Scientist: How does an antibody grip a helix crowded with arginines and glutamates, next to a loop bearing a phenylalanine? That is the problem posed by this site on a LysR-family helix-turn-helix regulatory protein from Alphaproteobacteria.

The target sequence is: MHLRTERSDVNMNLLRSFCVIAEEKGITAAAKRLRMSQPSVSLALQRLEEQLGCQLVFRGSRHFALTRRGERIYQECAEILRGVHRIAELSQEHSDEAYGTLTLSVISRLRSGLLD

The starting antibody Fv is: VH: EVQLQESGPSLVKPSQTLSLTCSVTGDPESVAYVSWIRKFPGNKLEYMGYIEIDGETYYHPSLKSRISITRDTSKNQHYLQLSSVTTEDTATYYCANGSGIYWGEGTLVTVSA VL: DIVLTQSPATLSVTPGDSVSLSCRASQSVSKFLHWYQQKSHESPRLLIKYTTQLVSGIPSRFSGSGSGTDFTLSINSVETEDFGMYFCQQVYTDPDTFGGGTKLEIK

Modelled complex:
């Protein structure tokens, strides 16, 4: 399986929201941790799924579960976020204002390199 | 604690359908999906397919014409059917949860006349 | 299908030795490689997921490393309960595939 070459402007907030959803194993706990409303967290997840072209989470009233692809994508996203945090820590020795822009650029380049 | 257990016949004749059941007990709600894996004589493992919590299935391409994976959520049971078996289907059959942490004990199925 | 080649096929060691088991993929699987142990008459036991992530309950003498096509399972100071078969599994592309295994046996 290979991903098509396509530019993606996946927002860092969408990726972070998904990682928190996966770690907290649910929208409710994720919303609390993110200091967002539950509808906002659910919409962020929906937007990410639309941009990636696949379902990441099974939606049910009682059970949280990642899809098989969702688990694989979570592992990639978690690694990207760890790398971005390391980059941001290096830039904070000299400037805080570069953090947001660098984060988006790294995510966009890595997303564009994936083929499905 | 999650437990998975395979059950079904240990002997199947060529051209028949192999039917196995995987029963999930303990904490079945923690199992997002169930996979079927088989181990051939000689220690070769083959991933056969899975069924997700919403009922969506994936099948190994080499088995796609012969395999069916289904489930009964009210019984916490998952089913494997493999049609038109040959002696090459002799193997130990396992069910496992999606993360691969919980496996059944495995059941040896021999295909012979 | 992605072919995983494990080497050596058999590794004979004395308890207390440290060992490394190799898994080589026919094309890159990034970090999407798992390691299992299977002892005689038992089901496979997941040791390491995603190359380096030690599964809860697995002794810290087990570790994994590598990326892309070359992966290693290391066991620091082998214990008697460690003897058995070891398999790698790639979960990068469908279908998932397994290596042929390495048998770890007592010298």
């Amino acid at each position: 399986m290979h991903l098509r070459t396509e530019r993606s402007d996946v927002n860092m907030n969408l990726l972070r929201s998904f990682c928190v959803i996966a770690e907290e194993k649910g929208i409710t706990a994720a919303a609390k941790r993110l200091r967002m409303s539950q509808p906002s967290v659910s919409l962020a997840l929906q937007r990410l799924e639309e941009q990636l072209g696949c379902q990441l989470v099974f939606r049910g009233s009682r059970h949280f579960a990642l899809t098989r692809r969702g688990e694989r994508i979570y592992q990639e996203c978690a690694e990207i976020l760890r790398g971005v945090h390391r980059i941001a820590e290096l830039s904070q020795e000299h400037s805080d204002e570069a953090y947001g822009t660098l984060t988006l650029s790294v995510i966009s380049r890595l997303r564009s390199g994936l083929l499905d | 604690e999650v437990q998975l257990q395979e059950s079904g016949p240990s002997l199947v004749k060529p051209s028949q359908t192999l039917s196995l059941t995987c029963s999930v007990t303990g904490d079945p709600e923690s199992v997002a999906y169930v996979s079927w894996i088989r181990k051939f004589p000689g220690n070769k493992l083959e991933y056969m397919g899975y069924i997700e919590i919403d009922g969506e299935t994936y099948y190994h391409p080499s088995l796609k014409s012969r395999i069916s994976i289904t489930r009964d959520t009210s019984k916490n049971q998952h089913y494997l059917q493999l049609s038109s078996v040959t002696t090459e289907d002799t193997a130990t059959y396992y069910c496992a949860n999606g993360s691969g942490i919980y496996w059944g004990e495995g059941t040896l199925v021999t295909v012979s006349a | 299908d992605i072919v995983l080649t494990q080497s050596p096929a058999t590794l004979s060691v004395t308890p207390g030795d440290s060992v490394s088991l190799s898994c080589r993929a026919s094309q890159s699987v990034s970090k999407f490689l798992h390691w299992y142990q299977q002892k005689s008459h038992e089901s496979p036991r997941l040791l390491i997921k995603y190359t380096t992530q030690l599964v809860s309950g697995i002794p810290s003498r087990f570790s994994g490393s590598g990326s892309g096509t070359d992966f290693t399972l290391s066991i620091n100071s082998v214990e008697t309960e460690d003897f058995g078969m070891y398999f790698c599994q790639q979960v990068y592309t469908d279908p998932d595939t397994f290596g042929g295994g390495t048998k770890l046996e007592i010298k």

Colleague: Charged groups give up water on binding, so they need well-placed partners, while an aromatic ring favors nonpolar company. Every structure here, and every gain, loss or tie, is a computed estimate rather than a measurement. Numbering runs sequentially along each chain, and residues labelled heavy or light belong to the antibody. Each design is compared with the best so far, the reference. Initially that is the starting antibody, which has no reliably predicted position on the target.

Scientist: What do light S30->H and light Q53->L do?

Colleague: That design scores below the reference. The mutations enlarge a CDR-L1 side chain and remove an amide from CDR-L2, but neither antibody docks convincingly, so contacts cannot explain the difference.

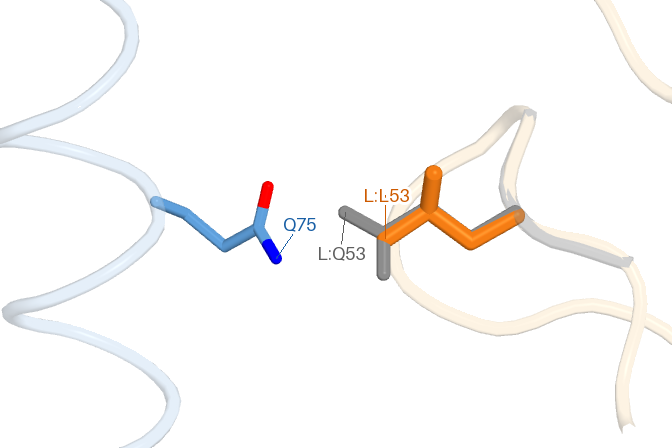
Light Q53->L near target Q75, with the old binder overlaid on the new pose; close-ups show old side chains gray, new ones orange and target residues blue. The close-ups each come from a single predicted structure, whose polar contacts are dashed; a bond that most other predictions lack is treated as absent in the text.

Scientist: And heavy Y50->R with light Y50->H?

Colleague: It is a poorer predicted binder. Both CDR2 loops trade a tyrosine for a more polar side chain, and the placement remains uncertain.

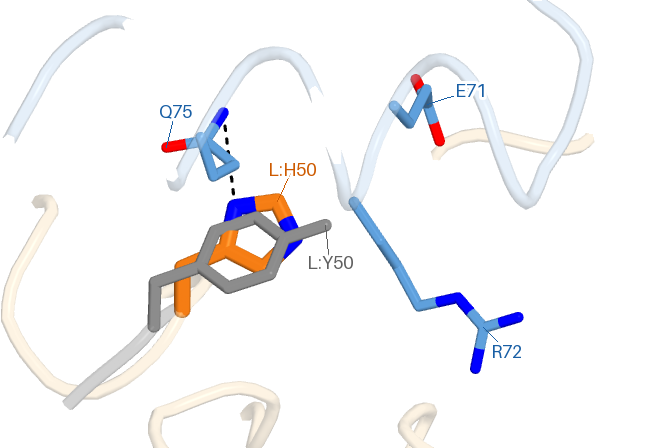
Light Y50->H with target E71, R72 and Q75.

Scientist: How about light S30->N and light T52->S?

Colleague: Predicted affinity is about unchanged. These mild polar swaps in CDR-L1 and CDR-L2 leave the binding mode unresolved.

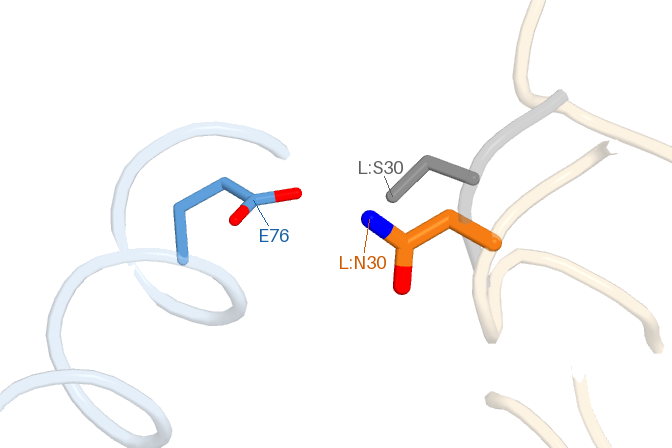
Light S30->N beside target E76.

Scientist: Suppose CDR-H2 takes heavy Y50->G, E52->R and I53->L.

Colleague: Together they are expected to reduce affinity. The loop loses a ring and reverses a charge, though without a trustworthy complex the cause is unclear.

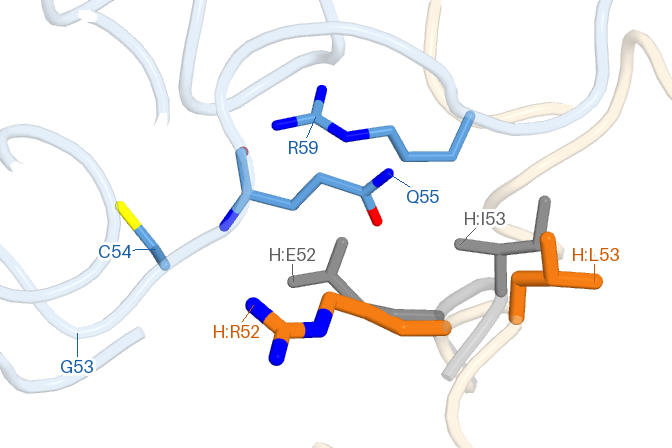
Heavy E52->R and I53->L near target G53, C54, Q55 and R59, with the old binder overlaid on the new pose.

Scientist: What about heavy E52->Q with light F32->L?

Colleague: The modelled interaction gets much stronger, and this becomes the reference. A credible complex now appears. Heavy Q52 in CDR-H2 rests against target F58 and hydrogen-bonds to the backbone of target R68, while light L32 in CDR-L1 lies against target R72 and Q75. A neutral amide may tolerate burial beside a ring better than a carboxylate, and leucine may fit the helix better than phenylalanine. The credit belongs to the pair.

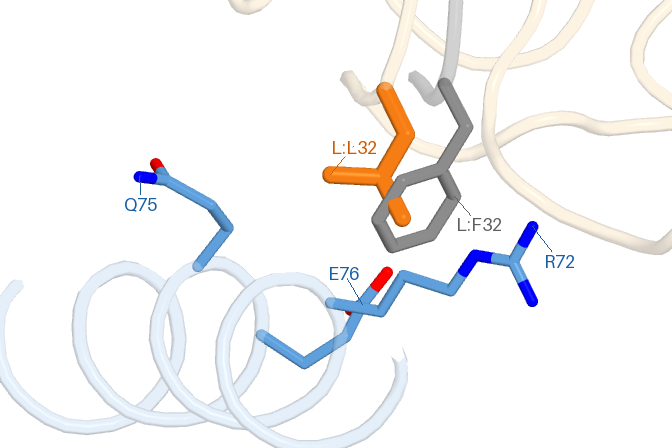
Light F32->L with target R72, Q75 and E76.

Scientist: From there, light Y50->G and light D94->Y?

Colleague: The design scores far below the reference and no longer docks reliably. Light Y50 in the reference hydrogen-bonds to target E71 and leans on E71 and Q75, while light D94 in CDR-L3 forms salt bridges with target R68 and R72. Glycine offers no ring and tyrosine no negative charge, so either loss could matter.

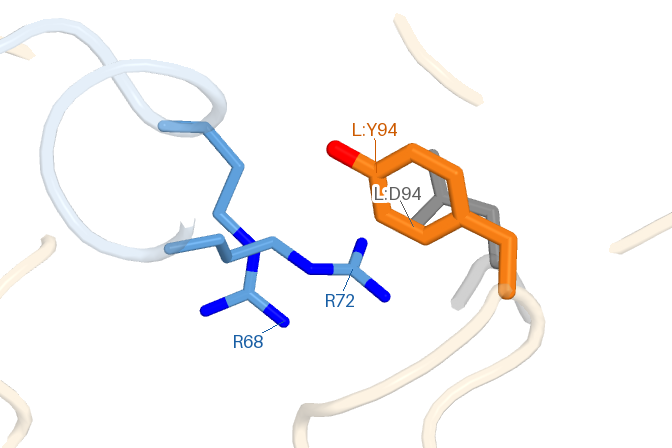
Light D94->Y with target R68 and R72.

Scientist: Take heavy A32->K, heavy Y33->F and light Y50->V.

Colleague: Predicted affinity falls sharply, and the placement becomes doubtful. In the reference's CDR-H1, heavy A32 nestles against target F58, where lysine may be too long, and heavy Y33 makes a hydrogen bond to target R68 that phenylalanine cannot. Valine also lacks the hydroxyl that light Y50 offers target E71. These effects cannot be separated.

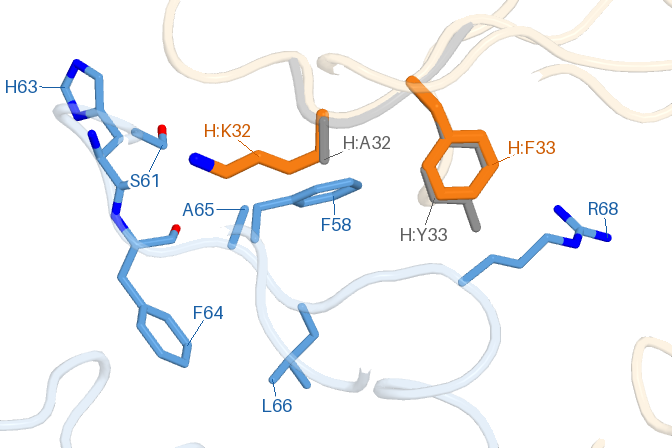
Heavy A32->K and Y33->F, overlaid on the earlier pose, near target F58, H63, A65, L66 and R68.

Scientist: What happens with heavy A32->S and heavy S35->A?

Colleague: It scores level with the reference, so neither is kept. Serine, still small, preserves the contact of heavy position 32 with target F58. Heavy S35 only grazes target R68, and losing that touch seems to cost little.

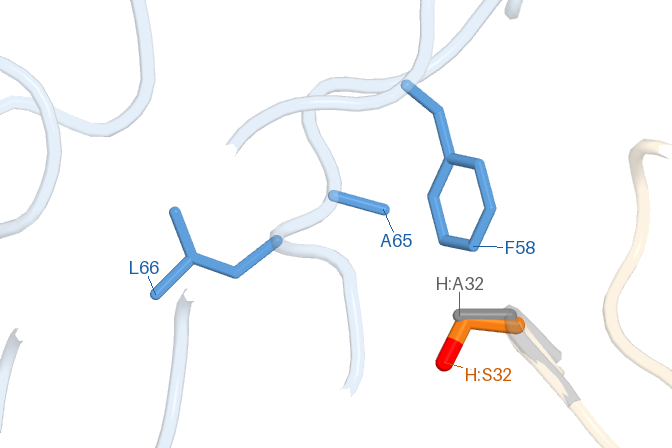
Heavy A32->S with target F58, A65 and L66.

Scientist: And light Y50->T plus light V91->I?

Colleague: That is a much poorer predicted binder, with no dependable docking. Threonine has a hydroxyl but probably lacks tyrosine's reach toward target E71. Light V91 in CDR-L3 bonds to target R72 through its backbone, which isoleucine could also do unless its extra bulk shifts the loop.

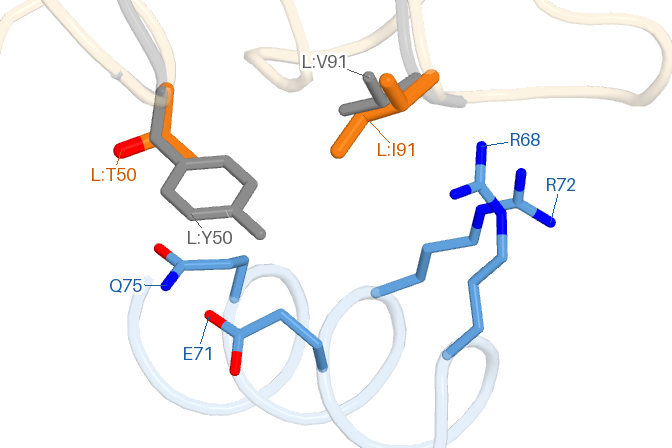
Light Y50->T and V91->I, overlaid on the earlier pose, with target R68, E71, R72 and Q75.

Scientist: How do light S30->D and light Y50->K fare?

Colleague: The modelled interaction gets far weaker, and the arrangement is uncertain. Light S30 hydrogen-bonds to target E76, which aspartate would probably repel. Lysine might pair with target E71, but cannot reproduce the flat face that light Y50 lays against the helix.

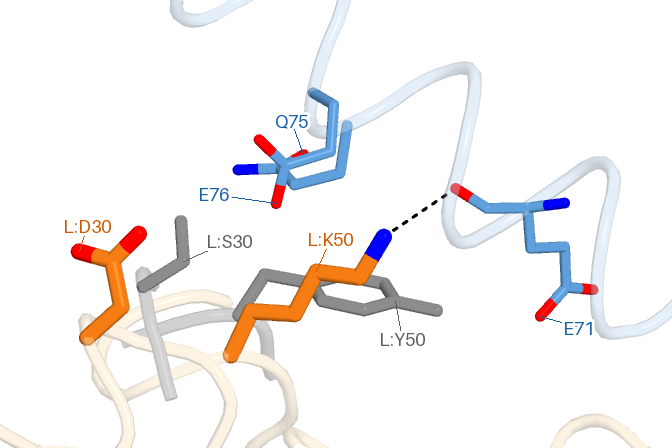
Light Y50->K and S30->D with target E71, Q75 and E76.

Scientist: Consider light L32->V with light D96->A.

Colleague: They are expected to reduce affinity greatly, and no convincing complex remains. The shorter valine may fall short of target R72 and Q75. Alanine removes the salt bridges from light D96 in CDR-L3 to target R68 and R72, plausibly leaving their charge poorly compensated.

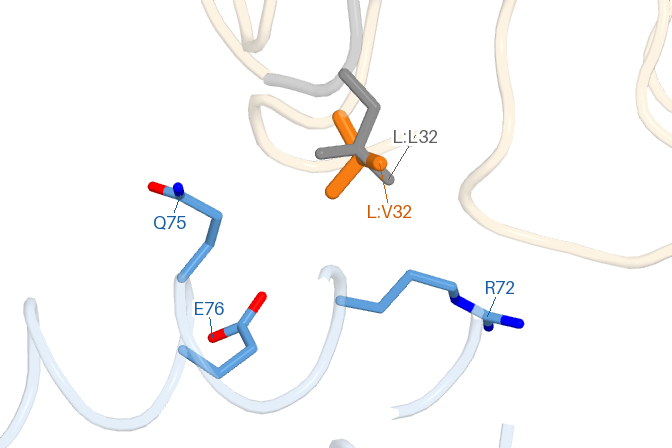
Light L32->V with target R72, Q75 and E76.

Scientist: What of heavy E29->D and heavy I53->L?

Colleague: Predicted binding stays much the same, as does the reference. Heavy E29 in CDR-H1 forms a salt bridge with target R62 and a hydrogen bond to H63, whereas the shorter aspartate just brushes H63. Leucine keeps isoleucine's contact with target F58, though heavy A32 loses its own. Either these losses matter little or leucine offsets them.

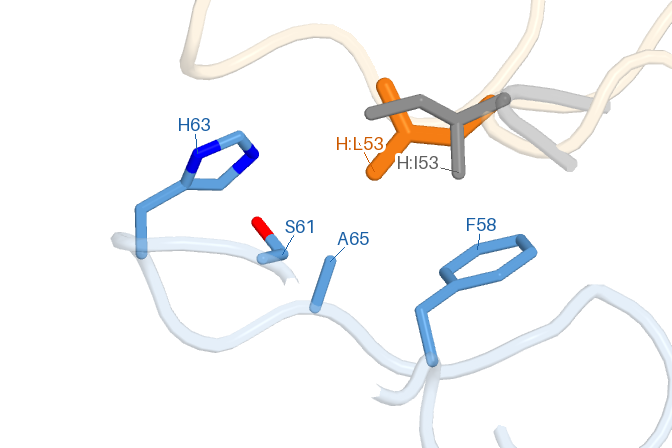
Heavy I53->L with target F58, S61, H63 and A65.

Scientist: And heavy Y33->W combined with heavy I53->L?

Colleague: This is a better predicted binder and becomes the reference. Tryptophan gives up tyrosine's hydrogen bond to target R68 but still lies against it, and a broader ring suits arginine's flat, charged end. Heavy L53 stays on target F58, while heavy A32 again eases away. Since the leucine also appears in a tie, tryptophan is the likelier contributor, though it is never seen alone.

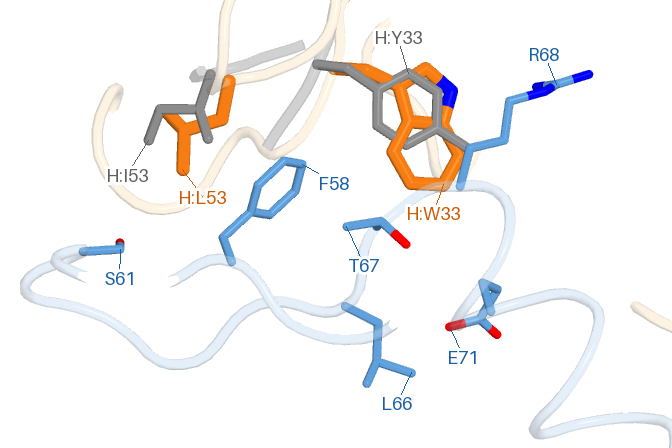
Heavy Y33->W and I53->L with target F58, S61, L66, T67, R68 and E71.

Scientist: Where do heavy D27->W and heavy A32->G leave it?

Colleague: Far below the reference in the predictions. Heavy position 27 makes no lasting contact either way, glycine loses alanine's light touch on target F58, A65 and L66, and heavy E29 lets go of target H63. That seems little for such a drop; perhaps CDR-H1 changes shape.

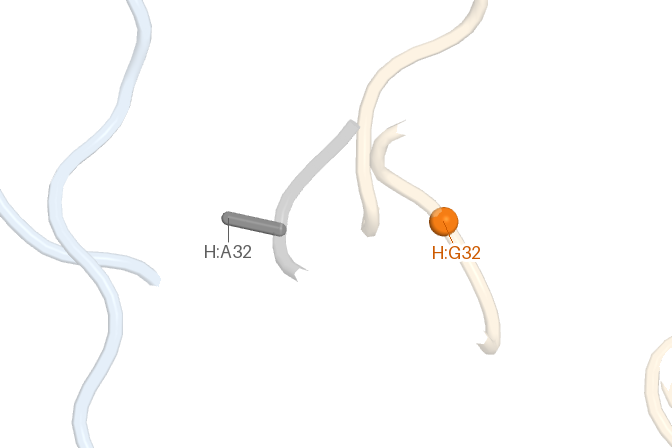
Heavy A32->G, with the old binder overlaid on the new pose and no target residue near enough to draw.

Scientist: What about heavy A32->G with light L32->F?

Colleague: The modelled interaction weakens greatly, and the docking is no longer dependable. Glycine may loosen CDR-H1, while the original phenylalanine may fit less well than leucine against target R72 and Q75.

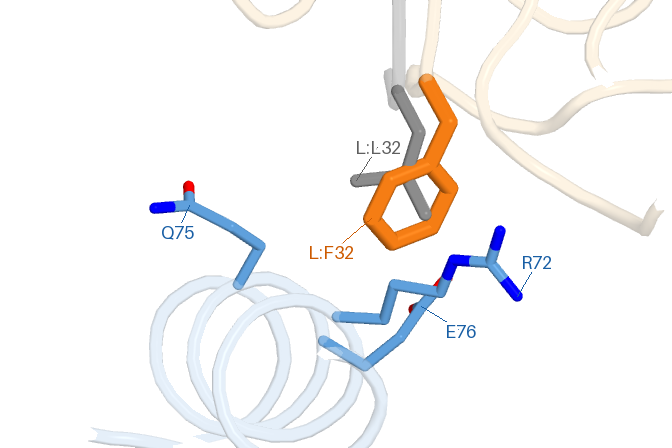
Light L32->F with target R72, Q75 and E76.

Scientist: Now heavy S99->W, heavy I101->G and light T93->E?

Colleague: They are expected to enhance affinity, and the reference takes on all three. In CDR-H3, heavy S99 has no persistent target contact, but tryptophan spreads across target R68, E71 and R72. Heavy position 101 stays clear of the target, and light position 93 only skims R72, before and after. Neighbouring light Y92 gains a backbone hydrogen bond to target R72. The new ring is an appealing explanation, but the mutations come together.

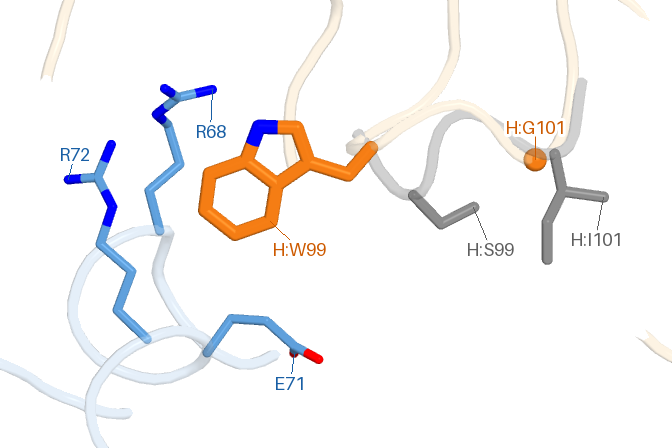
Heavy S99->W and I101->G with target R68, E71 and R72, the old binder overlaid on the new pose.

Scientist: How does heavy D54->E with light L32->P compare?

Colleague: It is a far poorer predicted binder, without a reliable placement. Heavy D54 in CDR-H2 sits against target F58, where a longer acid may fit badly. Proline could distort CDR-L1 and lose leucine's contact with target R72 and Q75.

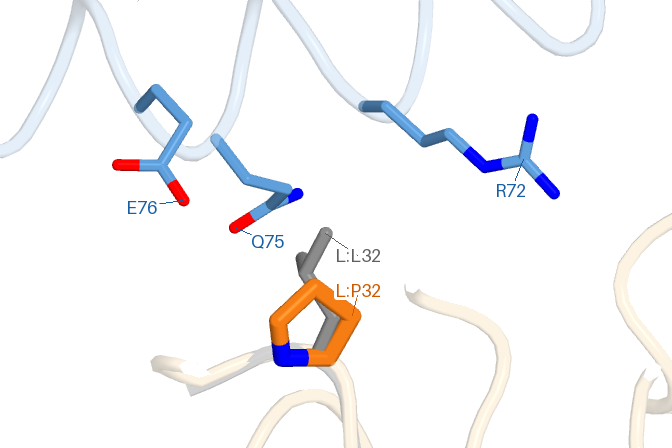
Light L32->P, overlaid on the earlier pose, with target R72, Q75 and E76.

Scientist: And heavy D27->W, heavy Q52->S and light L32->F?

Colleague: That scores far below the reference, despite some added contacts. Tryptophan settles on target H63, which aspartate only grazes, phenylalanine reaches target E76 as well as R72 and Q75, and heavy A32 regains target F58. However, serine keeps only the F58 contact, losing glutamine's hold on target R68, and light Y92 loses its bond to target R72. Those hydrogen bonds may be worth more than the extra surface.

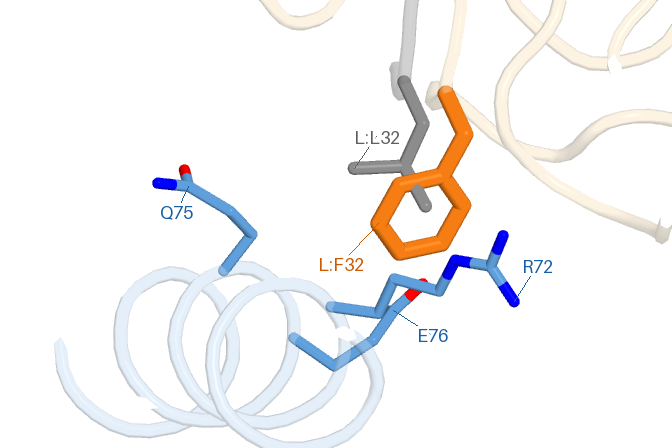
Light L32->F with target R72, Q75 and E76.

Scientist: Which design comes out best overall?

Colleague: The one carrying heavy Y33->W, E52->Q, I53->L, S99->W and I101->G, with light F32->L and T93->E. It scores far above the start, although its predicted interface is only moderately certain.

Its sequence is: VH: EVQLQESGPSLVKPSQTLSLTCSVTGDPESVAWVSWIRKFPGNKLEYMGYIQLDGETYYHPSLKSRISITRDTSKNQHYLQLSSVTTEDTATYYCANGWGGYWGEGTLVTVSA VL: DIVLTQSPATLSVTPGDSVSLSCRASQSVSKLLHWYQQKSHESPRLLIKYTTQLVSGIPSRFSGSGSGTDFTLSINSVETEDFGMYFCQQVYEDPDTFGGGTKLEIK

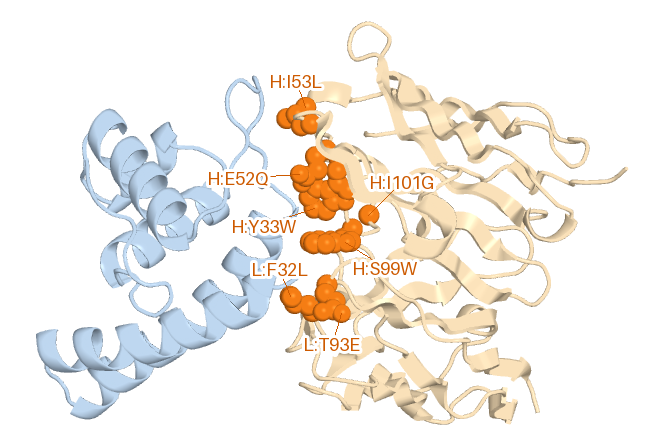
The whole final complex, with the target pale blue, the binder pale orange and side chains that differ from the start as orange spheres.

Scientist: So what does this target want from a binder?

Colleague: The predictions favor surrounding target R68 and R72 with acids and rings. Light D94 and D96 supply salt bridges, heavy W33, W99 and Y50 supply aromatic surface, and heavy Y47 and the light V91 and Y92 backbones add hydrogen bonds. Heavy E56 pairs with target R69.

Around target F58, they favor neutral glutamine at heavy 52, long enough to reach the R68 backbone, a branched hydrophobe at heavy 53, and a small side chain at heavy 32, with heavy D54 alongside. Along the helix, they favor leucine at light 32 and neutral hydrogen-bond donors: light Y50 for target E71, light Q53 for Q75 and light S30 for E76.

The predictions discourage replacing light Y50 or L32, removing the charges of light D94 or D96, putting an acid opposite target E76, and using glycine or lysine at heavy 32. Each warning rests on combined mutations, so the blame on any single position remains an inference.